Substitutions in an antibody Fv modelled against an Actinoplanes anti-sigma factor antagonist

The surface covered by the binder comprised a helix near the C-terminus of the target, the loop leading into it, and neighbouring strands and loops. It mixed nonpolar side chains with acidic and basic ones. The target was an anti-sigma factor antagonist from Actinoplanes, possibly a single domain of the protein, and the binder was an antibody Fv.

Target sequence: MEVVQDRVGDEGYAADSTRITVHAMGGASVVRIIGDLDLAVADRLRTTLEPAIARCPWVIVDLGRAGAVDSVGLGVLVAARQAARRKDGDVLLAATPPFVTSVLRAARLDAVFTTFDTVPRAITFALARG

Starting heavy-chain and light-chain sequences: VH: EVQLVQSGAEVKKPGASVKVSCKASGYTVTYVLIYWVRQAPGQGLEWIGEIDPWDGRTNFNEKFKSRATLTVDTSTSTAYLELSSLRSEDTAVYYCARDIIDYYWGQGTLVTVSS VL: DIQMTQSPSSLSASVGDRVTITCKASQNKYSLLAWFQQKPGKAPKGLIYSATRLQSGVPSRFSGSGSGTDFTLTISSLQPEDFATYYCQQLYSKPYTFGQGTKVEIK

Co-folded model of the target and the binder:
Amino acid sequence: MEVVQDRVGDEGYAADSTRITVHAMGGASVVRIIGDLDLAVADRLRTTLEPAIARCPWVIVDLGRAGAVDSVGLGVLVAARQAARRKDGDVLLAATPPFVTSVLRAARLDAVFTTFDTVPRAITFALARG
Amino acid sequence: EVQLVQSGAEVKKPGASVKVSCKASGYTVTYVLIYWVRQAPGQGLEWIGEIDPWDGRTNFNEKFKSRATLTVDTSTSTAYLELSSLRSEDTAVYYCARDIIDYYWGQGTLVTVSS
Amino acid sequence: DIQMTQSPSSLSASVGDRVTITCKASQNKYSLLAWFQQKPGKAPKGLIYSATRLQSGVPSRFSGSGSGTDFTLTISSLQPEDFATYYCQQLYSKPYTFGQGTKVEIK
């Protein structure tokens, strides 16, 4: 089963240029991000991740085209992971840029998230466990 | 059904370039990376690189990075490998494969580089 | 680069035999390893993903086991169509290297 959600300017406002798409992959969902993960995006990221986790507790967040990530964006990811873990799933990070890896380390979250080089690696991990 | 159908055999001179195509069908191409592998006669398999059709990002084996180009045309669901500055050592069968469960491979494209 | 070592490099077996092929990775995590079958003149065919999971349409006589860095492909009762070369591939860290192959020949 496959669900694609590509929302460029879908909220009808100019403050948020980040694109978020969702692709359902049977026993996992891939959430792909182009742009910043910050306060401007936080509500949209949360309302994307919450239904994805409700549908299936294995969620992969593709950070390969992510821009800046601040404490608000990280907070949304942590909360999503906690929700997924309560359902015996996880939020996995894929294609994490070096600067995001540094942000995770500085926040002492580098051991909290399981990370992968690429989206297919994370999908394979999730599907093998789901 | 999932299929990867590659272009036909090529004969090239040293120093030339080759472009191999790989047409995917039976699945949504944008969700799944395509990777390329080659096999010299009587030899094992060597990973060349991969492309994510969603945004065109690529990863390469460093051995090939300076000579290899990977592209995808999502409107035709066709991936391409271009290898430049060919040498006789590049004589091999070149395969495309989708990079996820269930793994499917193209039929292979023989590239012969001879003087 | 991650080194992949298969054992044995070749073996001879009869129809009905139990065949075991091993693959040792210098490094792996999360069991990111696949097994492929290749017959002469043909493309590789996927058998196993994530070290232990059978690909769709692959006969149940094939199984994968192992974790960490030591992995095994088993064919419980060899069939005539199973005479081929088998490769493991690590998919943990690029370049995504293959083992050197194990040729399974008819005795």
């Amino acid at each position: 089963m496959e669900v694609v959600q590509d929302r460029v300017g879908d909220e009808g406002y100019a403050a948020d240029s980040t694109r978020i798409t969702v692709h359902a992959m049977g026993g996992a969902s891939v959430v792909r991000i182009i742009g910043d993960l910050d306060l401007a995006v936080a509500d949209r990221l949360r309302t994307t991740l919450e239904p994805a986790i409700a549908r299936c507790p294995w969620v992969i967040v593709d950070l390969g085209r992510a821009g800046a990530v601040d404490s608000v964006g990280l907070g949304v990811l942590v909360a999503a992971r906690q929700a997924a873990r309560r359902k015996d799933g996880d939020v996995l990070l894929a294609a994490t840029p070096p600067f995001v890896t540094s942000v995770l380390r500085a926040a002492r979250l580098d051991a909290v998230f399981t990370t992968f080089d690429t989206v297919p690696r994370a999908i394979t991990f999730a599907l093998a466990r789901g | 059904e999932v299929q990867l159908v590659q272009s036909g055999a090529e004969v090239k001179k040293p120093g030339a370039s080759v472009k191999v195509s790989c047409k995917a069908s039976g699945y949504t191409v944008t969700y799944v990376l395509i990777y390329w592998v080659r096999q010299a006669p009587g030899q094992g398999l060597e990973w060349i690189g991969e492309i994510d059709p969603w945004d065109g990002r690529t990863n390469f084996n460093e051995k090939f990075k300076s000579r290899a180009t990977l592209t995808v045309d999502t409107s035709t669901s066709t991936a391409y490998l271009e290898l430049s500055s060919l040498r006789s050592e590049d004589t091999a069968v070149y395969y495309c494969a989708r990079d996820i469960i269930d793994y499917y491979w193209g039929q292979g494209t023989l590239v012969t580089v001879s003087s | 680069d991650i080194q992949m070592t298969q054992s044995p490099s070749s073996l001879s077996a009869s129809v009905g035999d139990r065949v075991t092929i091993t693959c040792k990775a210098s490094q792996n995590k999360y069991s990111l390893l696949a097994w492929f079958q290749q017959k002469p003149g043909k493309a590789p065919k996927g058998l196993i993903y994530s070290a232990t999971r059978l690909q769709s349409g692959v006969p149940s006589r094939f199984s994968g086991s192992g974790s960490g860095t030591d992995f095994t492909l088993t064919i419980s009762s060899l069939q005539p169509e199973d005479f081929a070369t088998y490769y493991c591939q690590q998919l943990y860290s690029k370049p995504y290297t293959f083992g050197q192959g194990t040729k399974v020949e008819i005795k």

All structures and effects on binding were computed from a predicted interface, and none was measured. Residues were numbered sequentially along each chain, without an antibody numbering scheme. Each variant was built on and compared with the reference, meaning the best design up to that point.

When light-chain p.Leu91Phe was introduced, binding was predicted to weaken greatly. Leu91, in CDR-L3, had rested against target Arg121. The variant could not be placed reliably on the target, so its contacts were unknown, although a rigid aromatic ring may have been too bulky there.

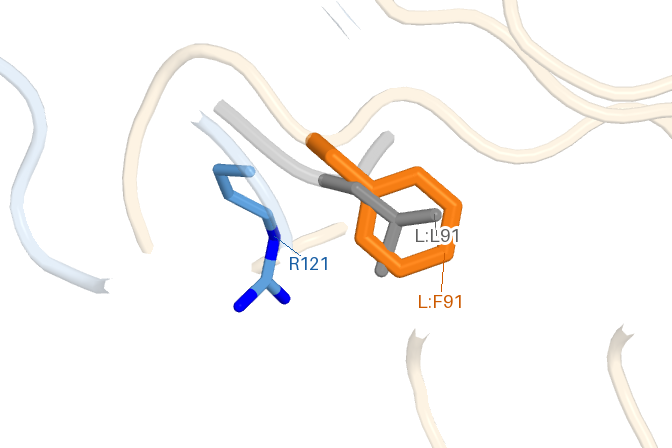
Light-chain p.Leu91Phe beside target Arg121, with the old side chain in gray, the new one in orange and target residues in blue. Here and below, any dashes link polar atoms that lie close in one sampled model; the text counts only contacts that most of the models share.

Heavy-chain p.Asp99Glu, set against the reference, left a large predicted advantage with the reference. Asp99, in CDR-H3, had formed a salt bridge with target Arg121. Glutamate kept the charge and added a methylene group, yet no dependable model of the complex emerged to explain the loss.

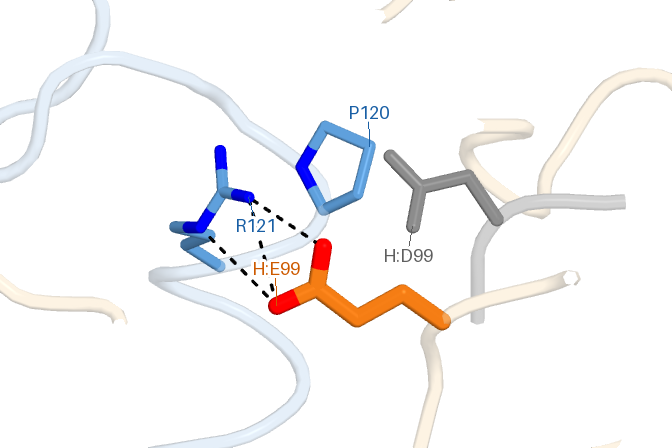
Heavy-chain p.Asp99Glu with target Pro120 and Arg121.

Carrying heavy-chain p.Ile100Leu with light-chain p.Leu91Glu and p.Ser93Asp, the binder was expected to attach far less firmly. Heavy-chain Ile100 had lain against target Ile123, while light-chain Leu91 met target Arg121 and Ser93 grazed target Asp117. The variant's placement was uncertain. New carboxylates near Asp117 might have been repelled, but no substitution could be singled out.

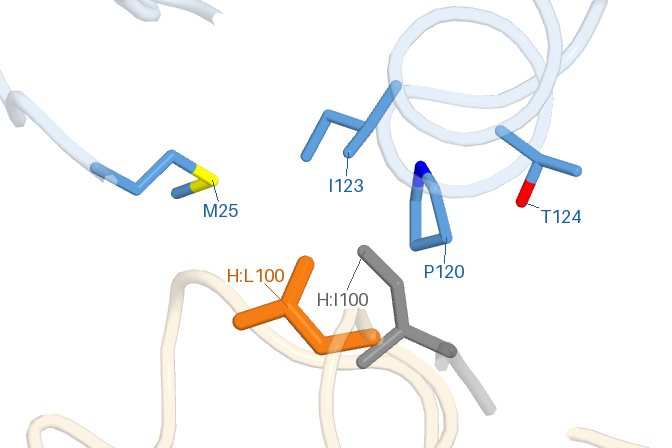
Heavy-chain p.Ile100Leu with target Met25, Pro120, Ile123 and Thr124.

With heavy-chain p.Asp99Met and light-chain p.Tyr49Phe and p.Tyr92His introduced, predicted binding fell sharply. Methionine could not reproduce the salt bridge from heavy-chain Asp99 to target Arg121. The light-chain tyrosines, in the framework and CDR-L3, had only brushed target Thr124 and Asp117, respectively. The lost charge was a plausible cause, though no reliable complex was available to support this.

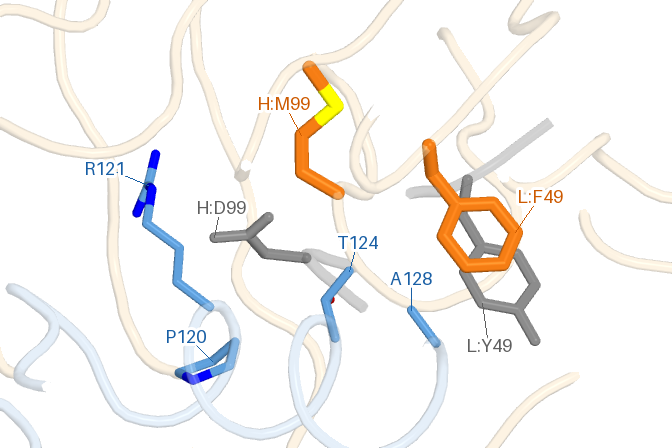
Heavy-chain p.Asp99Met and light-chain p.Tyr49Phe with target Pro120, Arg121, Thr124 and Ala128.

Between the reference and a variant combining heavy-chain p.Tyr103Arg with light-chain p.Ser93Glu and p.Tyr96Thr, the prediction strongly favored the reference. All had been marginal contacts: heavy-chain Tyr103 with target Thr124, light-chain Ser93 with target Asp117, and light-chain Tyr96 with target Asp117, Thr118 and Arg121. The binding mode became uncertain, and such faint contacts did not explain why.

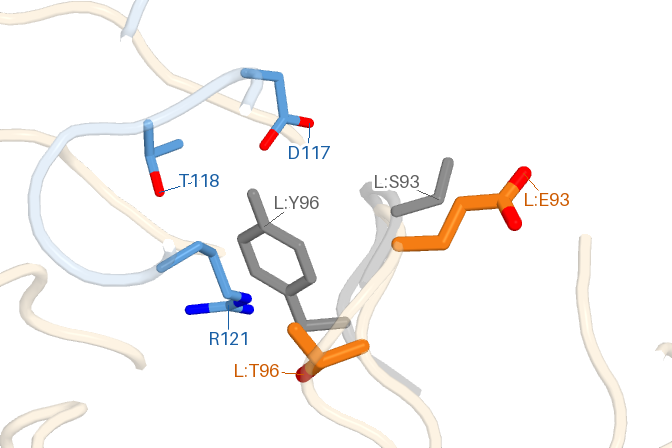
Light-chain p.Tyr96Thr and p.Ser93Glu with target Asp117, Thr118 and Arg121.

Carrying heavy-chain p.Asp52Glu and p.Ile100Leu with light-chain p.Tyr96Arg, the binder was predicted to attach more firmly. In CDR-H2, Asp52 had paired with target Arg32 but sat near the like charge of target Asp62. Glu52 lay against target Thr118 and Pro120 instead. Leu100 retained target Ile123 and also reached Pro120. Light-chain Arg96 replaced a glancing contact with a salt bridge to target Asp117, despite lying near target Arg121. Heavy-chain Ile101 gained a backbone hydrogen bond to target Thr124, while heavy-chain Trp54 lost target Ile34. Better charge pairing and closer packing probably shared the credit, and all three substitutions entered the reference.

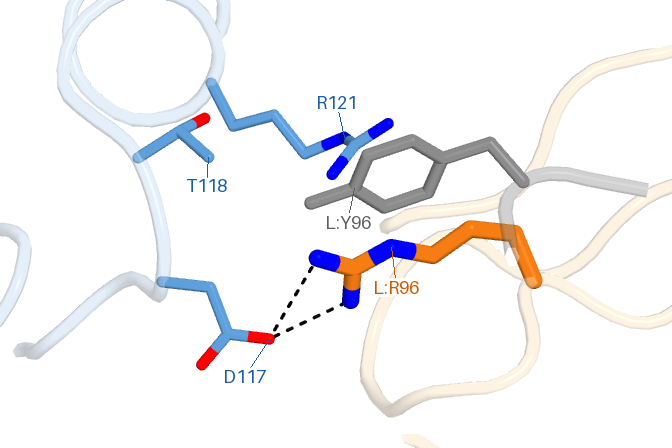
Light-chain p.Tyr96Arg with target Asp117, Thr118 and Arg121.

When heavy-chain p.Tyr31Phe and p.Ile101Leu were introduced, modelled binding improved. In the reference, Tyr31 of CDR-H1 had rested on target Met25. Phe31 settled among target His23, Met25, Val30, Val119 and Ile123, a largely nonpolar patch that plausibly suited a ring without a hydroxyl group. Leu101 preserved the backbone hydrogen bond to target Thr124 and the packing against Thr124 and Leu127. The contacts changed chiefly at position 31, but its effect was not isolated. Both substitutions were carried forward.

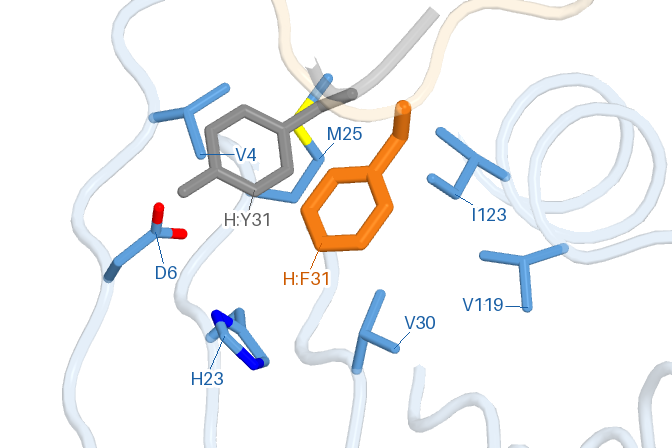
Heavy-chain p.Tyr31Phe with target His23, Met25, Val30, Val119 and Ile123.

Heavy-chain p.Trp54Tyr and p.Arg57Met with light-chain p.Tyr92Trp, compared with the reference, were at a large predicted disadvantage. Heavy-chain Trp54 had covered target Arg32 and Val119, heavy-chain Arg57 had formed a salt bridge with target Asp62, and light-chain Tyr92 had skimmed target Asp117. No trustworthy placement was found. Neutral methionine necessarily gave up the salt bridge, which may have contributed.

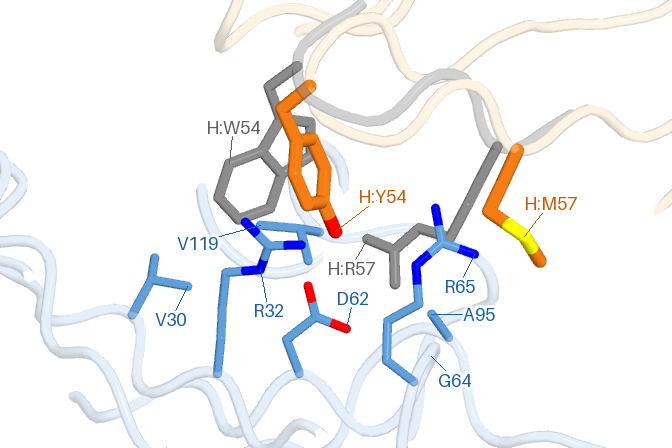
Heavy-chain p.Trp54Tyr and p.Arg57Met, laid onto the reference pose, with target Arg32, Asp62 and Val119.

Carrying heavy-chain p.Glu52Val and p.Leu100Met with light-chain p.Tyr30Ser, the binder was expected to hold less firmly. Val52 still met target Thr118 and Pro120 but lacked the hydrogen bond that Glu52 had made to the backbone of target Val119. Met100 kept target Ile123 and lost Pro120. In CDR-L1, Tyr30 had lain against target Thr114 and Phe125, whereas the small serine made no persistent contact. Together these losses apparently outweighed a new hydrogen bond from heavy-chain Trp54 to target Asp62.

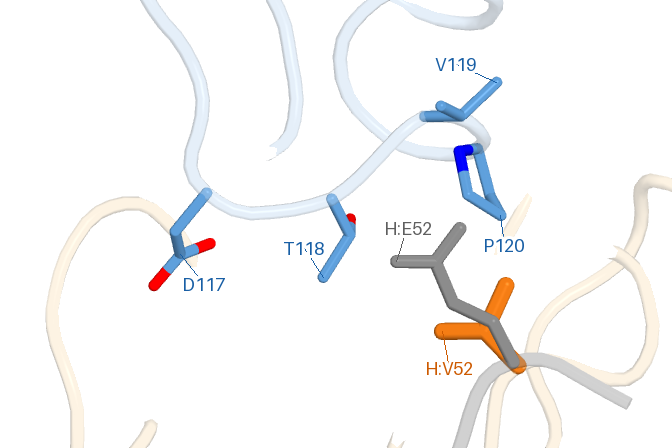
Heavy-chain p.Glu52Val with target Thr118, Val119 and Pro120.

When heavy-chain p.Asp99Glu was introduced into the current reference, predicted binding improved greatly. Glu99 kept the salt bridge to target Arg121 and, being longer, also packed against that residue. Heavy-chain Arg57 gained contact with target Ala95, while heavy-chain Trp54 lost target Val119. The same substitution had fared badly in the starting design, so the intervening changes had presumably made a setting that could use the extra length. This variant became the reference.

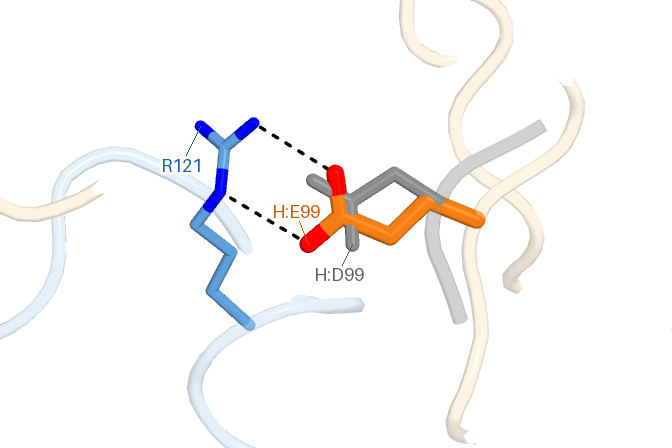
Heavy-chain p.Asp99Glu with target Arg121.

For heavy-chain p.Trp54Thr and p.Asp55Glu with light-chain p.Leu91Ile versus the reference, the prediction was roughly a tie. Thr54 only grazed target Arg32, which Trp54 had covered. Glu55 packed against Arg32 and kept the salt bridges to target Arg32 and Arg65, but lost the backbone hydrogen bond to Arg65 and lay near target Asp62. Ile91 met target Arg121 as leucine had. Gains and losses may have cancelled, and the reference was retained.

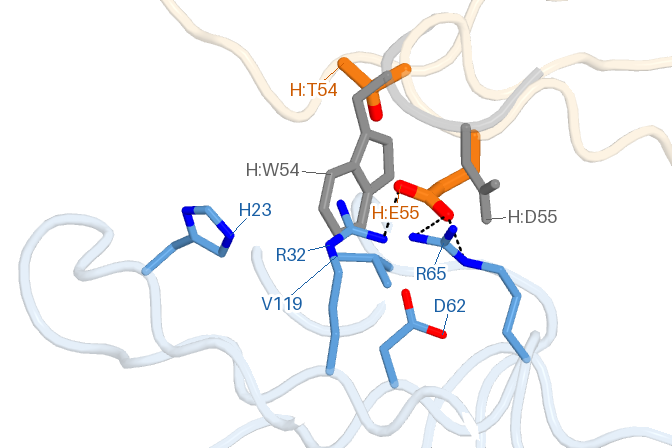
Heavy-chain p.Asp55Glu and p.Trp54Thr with target Arg32, Asp62 and Arg65.

Carrying heavy-chain p.Phe31Ile and p.Asp55Glu with light-chain p.Ser31Arg, the binder was predicted to attach about as firmly as before. Heavy-chain Ile31 occupied the same nonpolar patch as phenylalanine, missing only target Val30, which heavy-chain Trp54 now reached. Glu55 again bridged target Arg32 and Arg65 while approaching Asp62. Light-chain Arg31 put a like charge near target Arg129, which serine had scarcely contacted. The main interactions survived, and nothing was adopted.

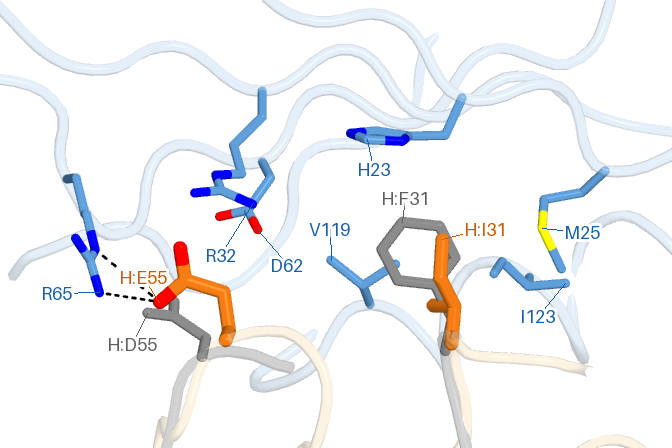
Heavy-chain p.Phe31Ile and p.Asp55Glu with target His23, Met25, Arg32, Arg65, Val119 and Ile123.

With light-chain p.Ser50Asp and p.Arg53Leu introduced into CDR-L2, computed binding weakened greatly. Ser50 had been marginal, whereas Asp50 met target Ala128 and formed a salt bridge with target Arg129. Leu53 still touched Ala128 but could not donate the hydrogen bond that Arg53 had made to its backbone. Light-chain Tyr49 also lost target Thr124, and heavy-chain Arg57 lost target Ala95. Since other contacts were gained, these changes did not fully explain the size of the drop.

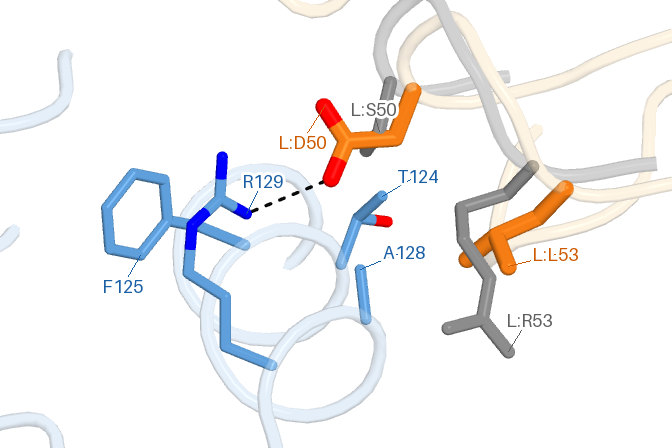
Light-chain p.Ser50Asp and p.Arg53Leu with target Thr124, Ala128 and Arg129.

Heavy-chain p.Asp55Tyr and p.Arg57Thr, weighed against the reference, gave the reference a wide predicted lead. Tyr55 spread across target Arg32, Asp62, Gly64 and Arg65 and hydrogen-bonded to Asp62, but gave up the salt bridges to Arg32 and Arg65. Thr57 lost target Asp62 and Ala95 and merely brushed Arg65. Broader neutral contact was apparently a poor replacement for paired charges here.

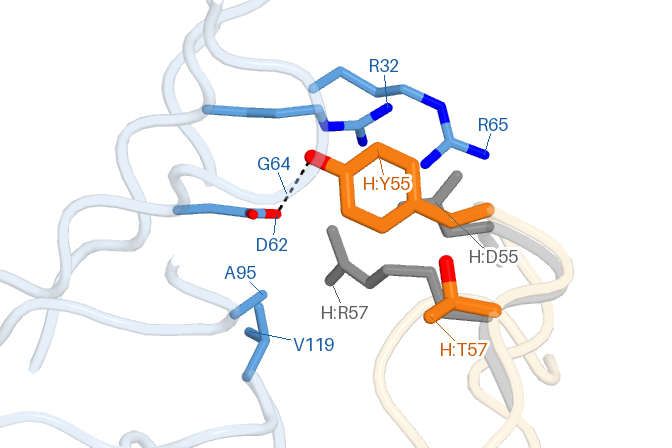
Heavy-chain p.Asp55Tyr and p.Arg57Thr with target Arg32, Asp62, Gly64, Arg65 and Ala95.

Carrying heavy-chain p.Arg57Lys alone, the binder was expected to attach far less firmly. Although still positive, Lys57 made no salt bridge to target Asp62 and only grazed target Ala95 and Asp117. Nearby, heavy-chain Glu52 lost target Pro120 and its hydrogen bond to Val119, and heavy-chain Asp55 lost its salt bridge to target Arg65. The reach and shape of the guanidinium group therefore seemed to support CDR-H2 as a whole, consistent with the poor results of the methionine and threonine variants.

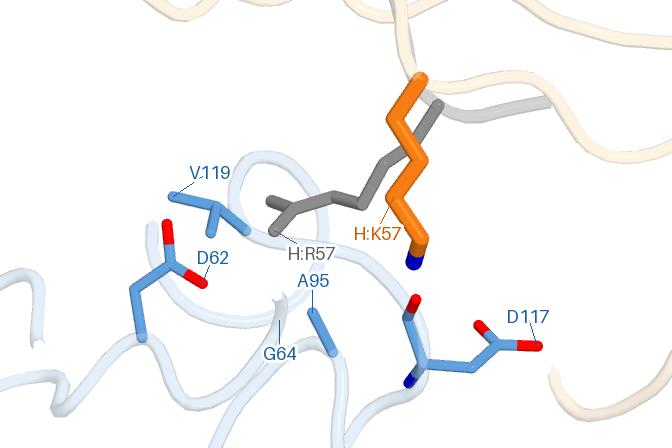
Heavy-chain p.Arg57Lys with target Asp62, Ala95, Asp117 and Val119.

When heavy-chain p.Tyr35Gly and light-chain p.Tyr49Leu were introduced, predicted binding stayed about the same. Heavy-chain Tyr35 had only skirted target Arg121, so glycine gave up little direct contact. Light-chain Leu49 rested on target Thr124 as tyrosine had, although light-chain Arg53 lost its hydrogen bond to the backbone of target Ala128. The reference was kept.

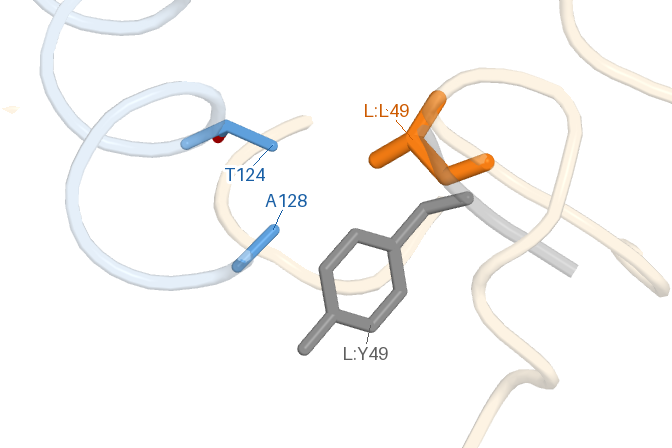
Light-chain p.Tyr49Leu with target Thr124 and Ala128.

The best design overall carried heavy-chain p.Tyr31Phe, p.Asp52Glu, p.Asp99Glu, p.Ile100Leu and p.Ile101Leu with light-chain p.Tyr96Arg. Its interface was modelled with confidence, and its predicted binding was far better than that of the starting design.

Final sequences: VH: EVQLVQSGAEVKKPGASVKVSCKASGYTVTFVLIYWVRQAPGQGLEWIGEIEPWDGRTNFNEKFKSRATLTVDTSTSTAYLELSSLRSEDTAVYYCARELLDYYWGQGTLVTVSS VL: DIQMTQSPSSLSASVGDRVTITCKASQNKYSLLAWFQQKPGKAPKGLIYSATRLQSGVPSRFSGSGSGTDFTLTISSLQPEDFATYYCQQLYSKPRTFGQGTKVEIK

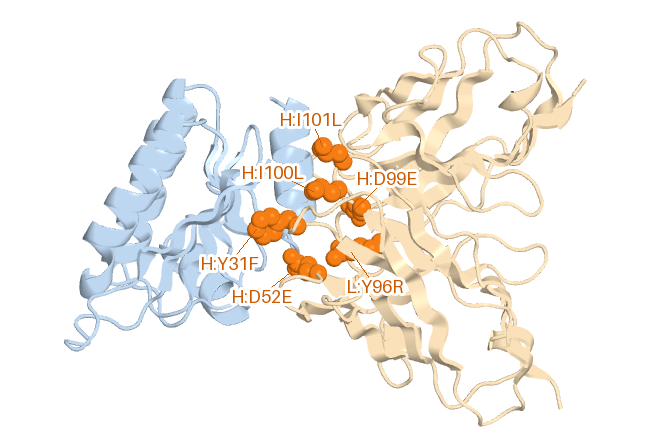
The final complex, with the target in pale blue, the binder in pale orange and side chains that differ from the start as orange spheres.

Taken together, the predictions favored matched charges around a nonpolar centre. Heavy-chain position 57 called for arginine facing target Asp62, and position 55 for an acid between target Arg32 and Arg65. Glutamate at heavy-chain 99 suited target Arg121, though only once other positions had changed. Light-chain Arg96 opposite target Asp117, and heavy-chain Glu52 reaching the target Val119 backbone, were favored as part of a group. For packing, the models preferred phenylalanine or isoleucine at heavy-chain 31 near target Met25 and Val119, leucines at heavy-chain 100 and 101 along the target helix, and an aliphatic residue at light-chain 91.

The clearest predicted liabilities were lysine at heavy-chain 57 and, in the starting design, phenylalanine at light-chain 91. On the weaker evidence of combined substitutions, the predictions also argued against neutralizing heavy-chain 55, 57 or 99, shrinking light-chain Tyr30, or pairing an acid at light-chain 50 with loss of Arg53.